Interviewer: The starting design is a nanobody against a putative N-acetylmuramoyl-L-alanine amidase from Enterobacterales, with both chains numbered sequentially rather than by an antibody scheme.

Target: MAHADIAPQRKDDPGPLFPWQQLAQQGIGAWPDAQRVNFYLAGRAPHTPVDTASLLELLARYGYDVKPDMTPREQRRVIMAFQMHFRPTLYNGEADAETQAIAEALLEKYGQD

Nanobody: QVQLQESGGGLVQAGGSLRLSCAASERIFSKRDMGWFRQGPGKEREFAAAITRILGITYYADSVKGRFTISRDNDKNTVYLQMNSLKPDDTAVYYCAAFRYLGGPEDYRADLADYWGQGTQVTVSS

Predicted starting complex, target first:
Amino acid sequence: MAHADIAPQRKDDPGPLFPWQQLAQQGIGAWPDAQRVNFYLAGRAPHTPVDTASLLELLARYGYDVKPDMTPREQRRVIMAFQMHFRPTLYNGEADAETQAIAEALLEKYGQD
Amino acid sequence: QVQLQESGGGLVQAGGSLRLSCAASERIFSKRDMGWFRQGPGKEREFAAAITRILGITYYADSVKGRFTISRDNDKNTVYLQMNSLKPDDTAVYYCAAFRYLGGPEDYRADLADYWGQGTQVTVSS
């Protein structure tokens, strides 16, 4: 599994057109299970706003470079980087229910407990 | 055996203060968000406060916000609940809980906790 898919805040990280999903189907890299994303979405509309700090905690657990005193711009950049990898259909940097559900599903699947 | 152990409960007059502690094993504490729930007489167990594992983000029920402060000491594997300006309505058994992952304040639900303490009684007299 490439380390770049855990901490993609660098400008050399792949963009949103990179085929992360296709690579994961071949056993390369990480991808969330759609059934588990739907479970964590819990019937909310995908763009429903969620608490930004809570989402950043999940991204920090997954391995993104998150600090307690980040500016809103820095927060958006981390969220956008996550979305470019795991929700490339919309990477606006906004904390929403689908982004949160994806993070939860990834932590369930790959989390180190 | 005992994976979460609360202490610090007791009888206190309205307006007073009390500090609860919850000691956990390192295995549980190092991997978990920590929270406090409470169950008053004839009521369901309800969320009071939580603190996240990595960033230390704190969440509070509206009924306790501004009066209660949650904190964690990772060196002692202990979470604390400082309760100030106590009211008779705060009378409850207080439970420490541990959570593997959380999406936000709406996800601190009793059915999502992995571990529970046995509870400590807090009684606030008028």

How does it sit?

Designer: It lies against a mostly helical surface. In CDR2, T52 and the backbone of residues 53 to 55 hydrogen-bond to target E57. In CDR3, R100 forms a salt bridge with target D113, and Y101 hydrogen-bonds to target Y40. All the structures and binding effects here are computed, not measured.

Interviewer: The first mutant has G56->K, G103->T and G104->L. The binder's G103 backbone bonds to target Q100 and E104, while the other two glycines only graze the target. Is this an upgrade?

Designer: No, a predicted downgrade, with no reliable pose. Glycines allow tight turns and close approach, so replacing three may strain or crowd the loops.

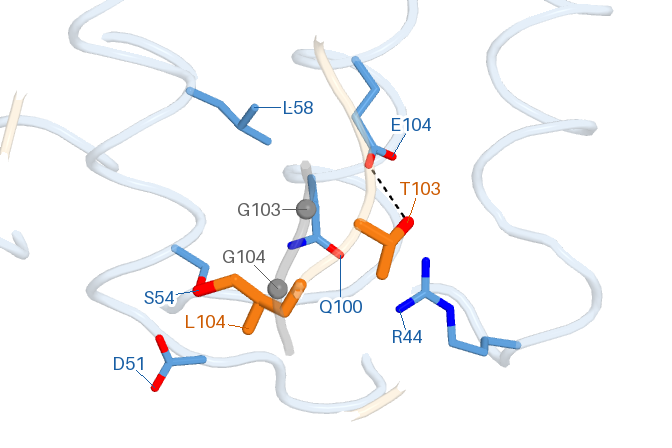
G103->T and G104->L near target S54, Q100 and E104, with old side chains gray, new ones orange and target residues blue. These views use one predicted model apiece and draw its polar contacts as dashes; the text follows the consensus of the predictions, so the two can differ.

Interviewer: Binder D33 pairs with target R61, L102 brushes target L58, R61 and E104, and D107 sits near the like-charged E104. Explain what D33->W, L102->E and D107->Y do.

Designer: They impair predicted binding and leave the placement uncertain. A bulky tryptophan or another acid near target E104 could be responsible.

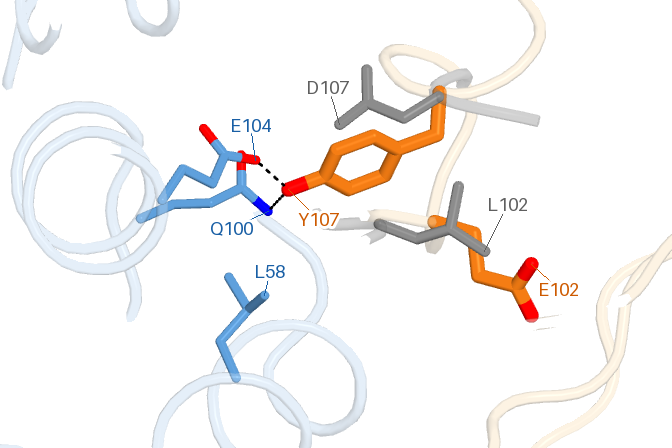
D107->Y and L102->E near target L58, Q100 and E104.

Interviewer: Binder I54 rests on target E57, A60 and R61, and L55 on target L56, E57, V66 and P68. Is binding diminished with I54->K and L55->R?

Designer: Yes, diminished in the prediction, and no convincing pose emerges. Charged side chains probably suit this largely nonpolar patch poorly.

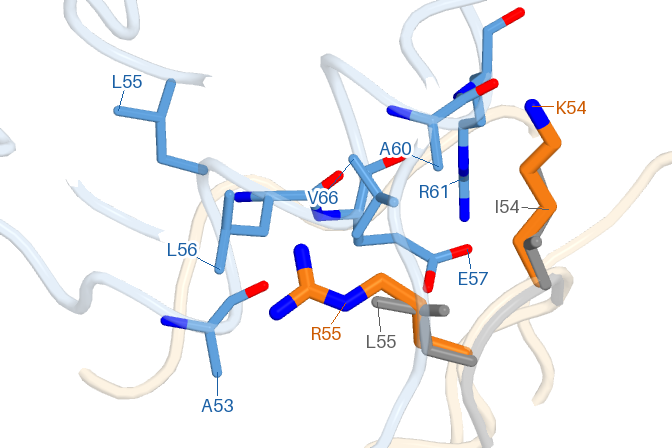
I54->K and L55->R, overlaid on the earlier pose, near target L56, A60, R61 and V66.

Interviewer: Binder R53 lies near target R61, G103 bonds to target Q100 and E104, and D107 is near E104. What happens with R53->S, G103->V and D107->R?

Designer: Binding likely goes up, making this the best design so far. S53 keeps the backbone bond to target E57 and adds a side-chain bond. V103 nestles against target S54, E57 and L58, and R107 forms a salt bridge with E104, though it approaches target R44. Relieved repulsion and added packing could both contribute.

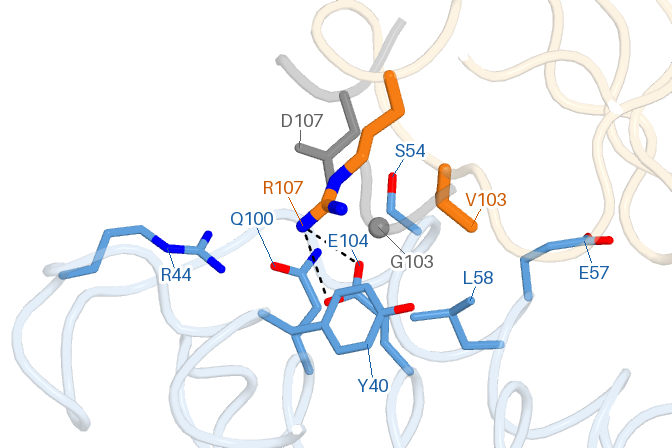
G103->V and D107->R near target R44, S54, E57, L58 and E104.

Interviewer: In that design, R32 has no stable contact, while R100 touches target Q112 and pairs with D113. Are R32->E and R100->F a gain or a loss?

Designer: Seemingly a large loss, with no dependable pose predicted. Removing two positive charges and adding a negative one may disfavor approach to the target's acidic tail.

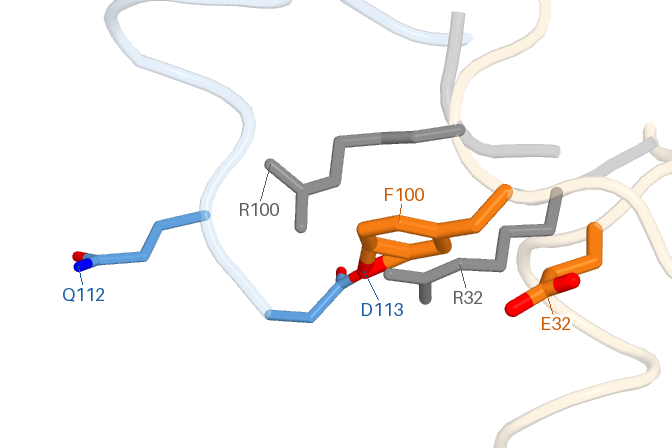
R100->F and R32->E near target Q112 and D113.

Interviewer: Binder T52 hydrogen-bonds to target E57, and F99 makes no lasting contact. Say we engineered in T52->F and F99->A. Gain, loss, or no real change?

Designer: A predicted loss, without a trustworthy pose. Phenylalanine cannot supply threonine's hydrogen bond, and F99 may help support CDR3.

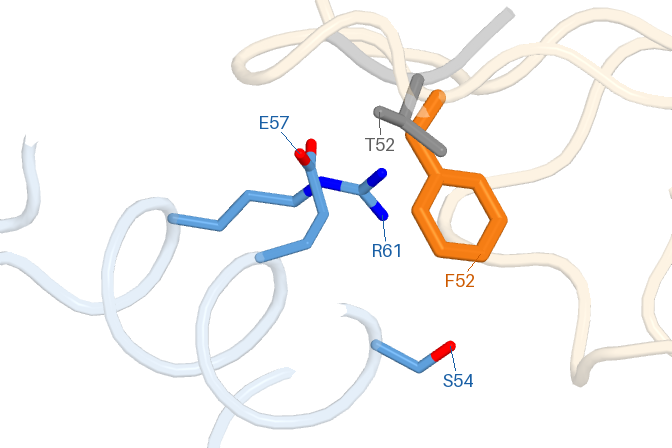
T52->F near target S54, E57 and R61.

Interviewer: Binder L55 lies against target L56, E57 and V66. Is L55->K an upgrade?

Designer: No, a major predicted downgrade, and the pose becomes uncertain. This substitution comes alone, so the position clearly matters. Lysine presumably brings a charge where the target offers hydrophobic packing.

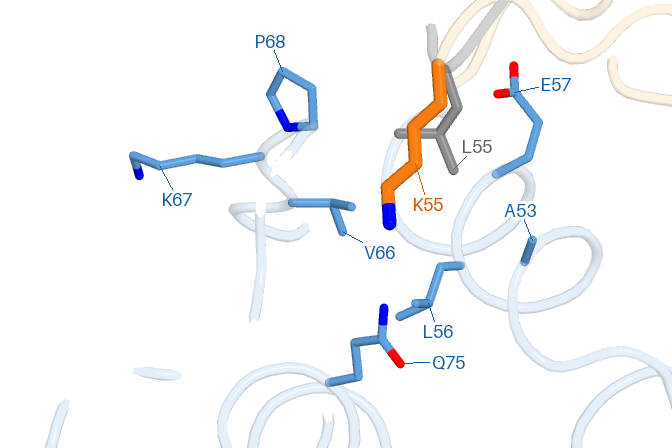
L55->K, overlaid on the earlier pose, near target L56, E57 and V66.

Interviewer: Binder R27 has no persistent contact, I57 rests on target A53, and R107 pairs with target E104. Explain what R27->K, I57->L and R107->F do.

Designer: They leave predicted binding about unchanged, so they are not kept. K27 makes no stable contact either, L57 still meets A53, and F107 only skims E104. The salt bridge looks dispensable, perhaps because repulsion from target R44 disappears with it.

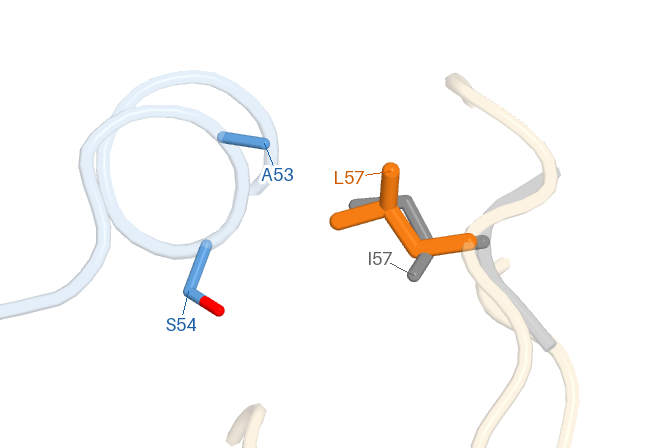
I57->L near target A53 and S54.

Interviewer: Back to the binder's T52 and its bond to target E57. Is binding diminished by T52->D?

Designer: Yes, sharply, according to the prediction, which finds no credible pose. Aspartate replaces a hydrogen-bond donor with a negative charge that probably repels E57.

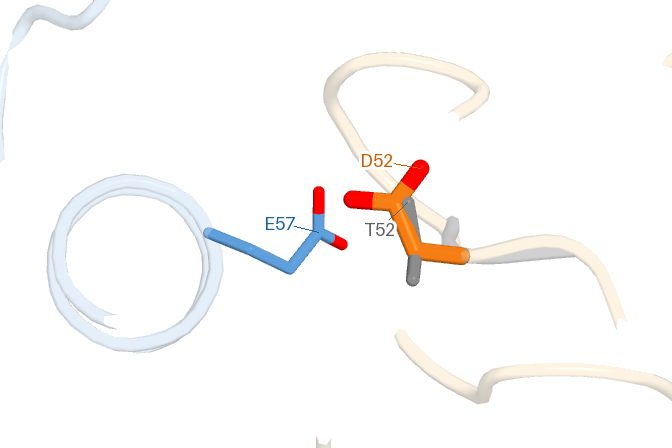
T52->D, overlaid on the earlier pose, beside target E57.

Interviewer: Binder T52, I54 and V103 all touch target E57, with I54 also on A60 and V103 on S54 and L58. What happens with T52->N, I54->D and V103->N?

Designer: Binding likely drops steeply, and the placement is unresolved. Two nonpolar side chains turn polar and an acid arrives near E57, but their effects cannot be separated.

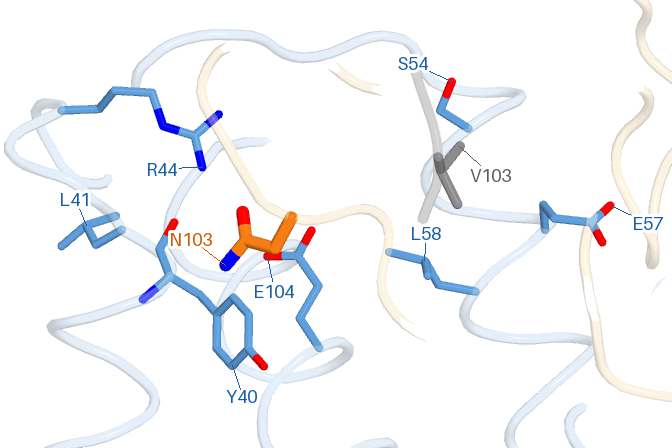
V103->N, overlaid on the earlier pose, near target S54, E57 and L58.

Interviewer: Binder T52 bonds to target E57, and R107 to target E104. Are T52->S and R107->Y a gain or a loss?

Designer: Seemingly neither; a computed wash, so neither is carried forward. S52 preserves the bond and packing with E57, while Y107 lightly touches target Q100 and E104. A small hydroxyl side chain appears sufficient at 52.

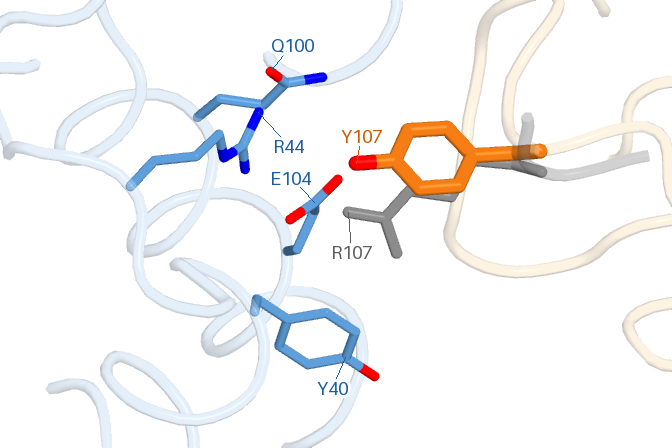
R107->Y near target Y40, R44, Q100 and E104.

Interviewer: Binder D33 forms a salt bridge with target R61 and lies close to E57. Say we engineered in D33->N. Gain, loss, or no real change?

Designer: A predicted gain, and it becomes the best design so far. N33 hydrogen-bonds to R61, and binder Y101 gains packing against target R61 and E104. Escaping repulsion from E57 apparently outweighs losing the salt bridge.

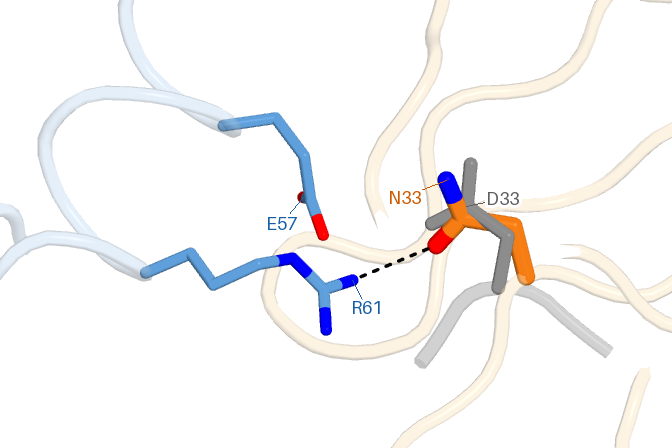
D33->N near target E57 and R61.

Interviewer: Binder I54 contacts target E57, A60 and R61, I57 contacts A53, and V103 contacts S54, E57 and L58. Are I54->L, I57->V and V103->L an upgrade?

Designer: No, a large predicted downgrade. V57 still meets A53, but L54 stops packing against E57, and L103 merely grazes S54. Binder N33 and Y101 also lose their bonds to target R61 and Y40. Shape seems to matter here as well as hydrophobicity.

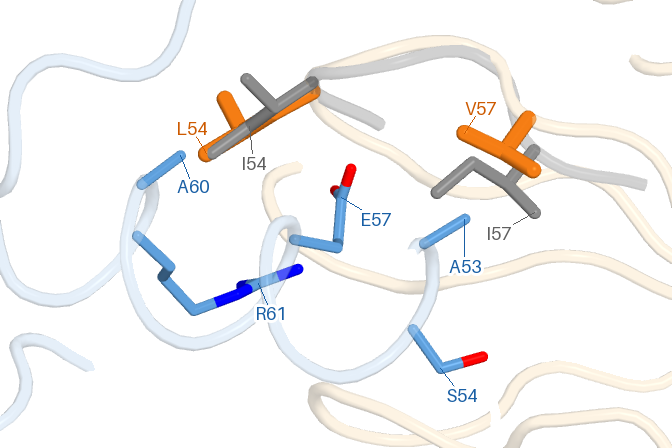
I54->L and I57->V near target A53, E57, A60 and R61.

Interviewer: Binder L55 sits on target L56, E57 and V66, and R100 bonds to target R61 and Q112. Explain what L55->F and R100->L do.

Designer: They impair predicted binding. F55 reaches target A60 and P68 but leaves L56. L100 keeps the backbone bond to R61 and touches target D113, but loses Q112, while binder Y101 slips off target E104. Either altered fit could explain the decline.

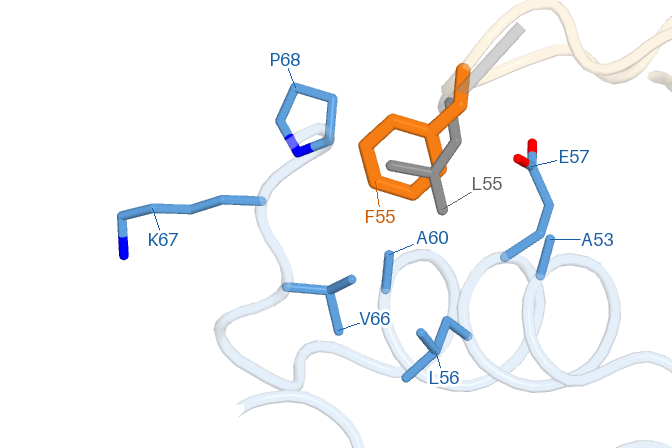
L55->F near target L56, A60, V66 and P68.

Interviewer: Binder R100 still has those bonds, and L102 rests on target E104. Is binding diminished with R100->L and L102->K?

Designer: Yes, the prediction is weaker. L100 has no stable contact, and K102 lies against target L107 and E108. Binder K31 and N33 lose their bonds to target R61, and Y101 its bond to target Y40. Every mutant replacing R100 has fared worse, though none changes it alone.

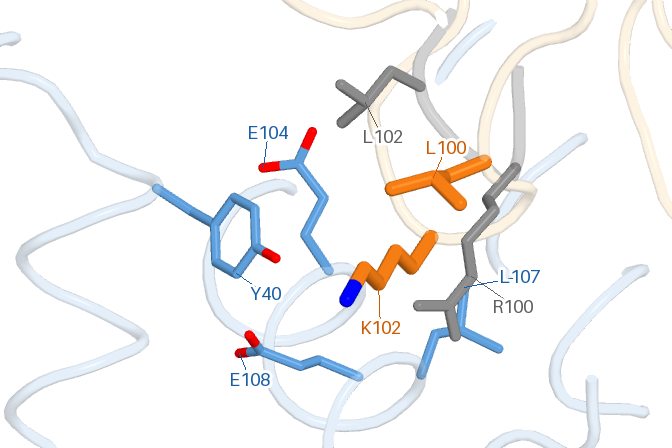
L102->K and R100->L near target E104, L107 and E108, with the old binder overlaid on the new pose.

Interviewer: Binder R32 now pairs with target D113, and I57 rests on target A53. What happens with R32->Y and I57->T?

Designer: Binding likely goes up a great deal, giving the best design so far. Y32 only brushes target R61 and D113, and T57 hardly meets A53. Binder Y59 gains packing on target D51 and shifts its bond to the S54 backbone, and R100 bonds to the target G111 backbone. However, binder N33 and S53 lose bonds to R61, so the contacts don't readily explain so large a gain.

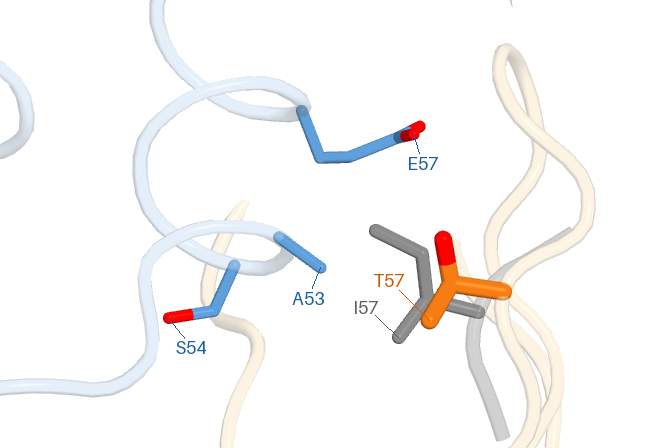
I57->T near target A53, S54 and E57.

Interviewer: Binder T52 bonds to target E57, T57 grazes A53, and Y101 bonds to Y40 while lying against target R61, E104, L107 and E108. Are T52->S, T57->R and Y101->F a gain or a loss?

Designer: Seemingly a large loss in the prediction. S52 retains its bond and R57 packs against A53, while F101 keeps its packing but cannot hydrogen-bond to Y40. Binder S53 loses its backbone bond to E57, and L55 leaves target L56 and V66. Serine was tolerated at 52 earlier, so the missing tyrosine hydroxyl or the long arginine is the likelier cause.

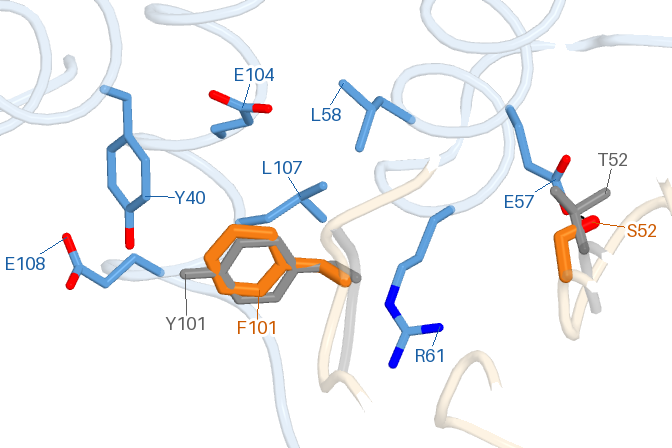
Y101->F and T52->S near target Y40, E57, R61 and E104.

Interviewer: Which design is best overall?

Designer: The one carrying R32->Y, D33->N, R53->S, I57->T, G103->V and D107->R. Its predicted binding is far better than the starting design's, and its interface is modelled with confidence.

Final sequence: QVQLQESGGGLVQAGGSLRLSCAASERIFSKYNMGWFRQGPGKEREFAAAITSILGTTYYADSVKGRFTISRDNDKNTVYLQMNSLKPDDTAVYYCAAFRYLVGPERYRADLADYWGQGTQVTVSS

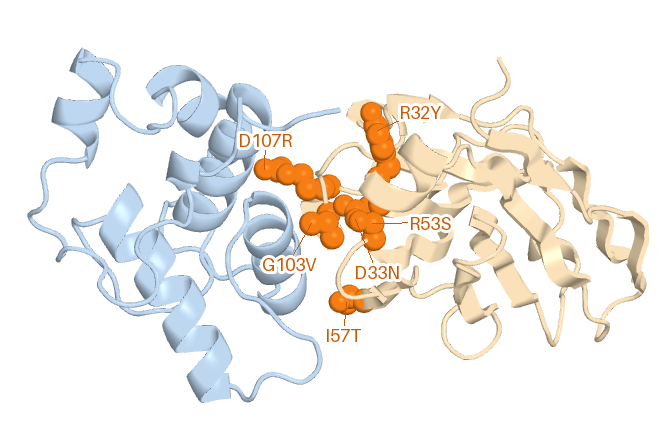
The final complex, with the target pale blue, the binder pale orange and side chains that differ from the start as orange spheres.

Interviewer: What does this target want from a binder?

Designer: The predictions favor a close fit around target E57, with threonine or serine at binder position 52 and backbone bonds from 53 to 55. Beside these, binder I54, L55 and V103 supply nonpolar packing. Neutral asparagine is preferred to aspartate at 33, and the best design also has tyrosine at 32 and small polar residues at 53 and 57, though their separate contributions are unknown.

In CDR3, the predictions favor keeping R100 toward the target's acidic tail and Y101 bonded to target Y40. Binder Y59 holds target D51, and E106 pairs with target R44, although neither is varied. Position 107 accepts arginine or an aromatic residue.

They disfavor acids near target E57 and lysine at binder position 55. Even conservative swaps among the packing residues deserve caution, and a salt bridge seems worth less when a like charge sits beside it.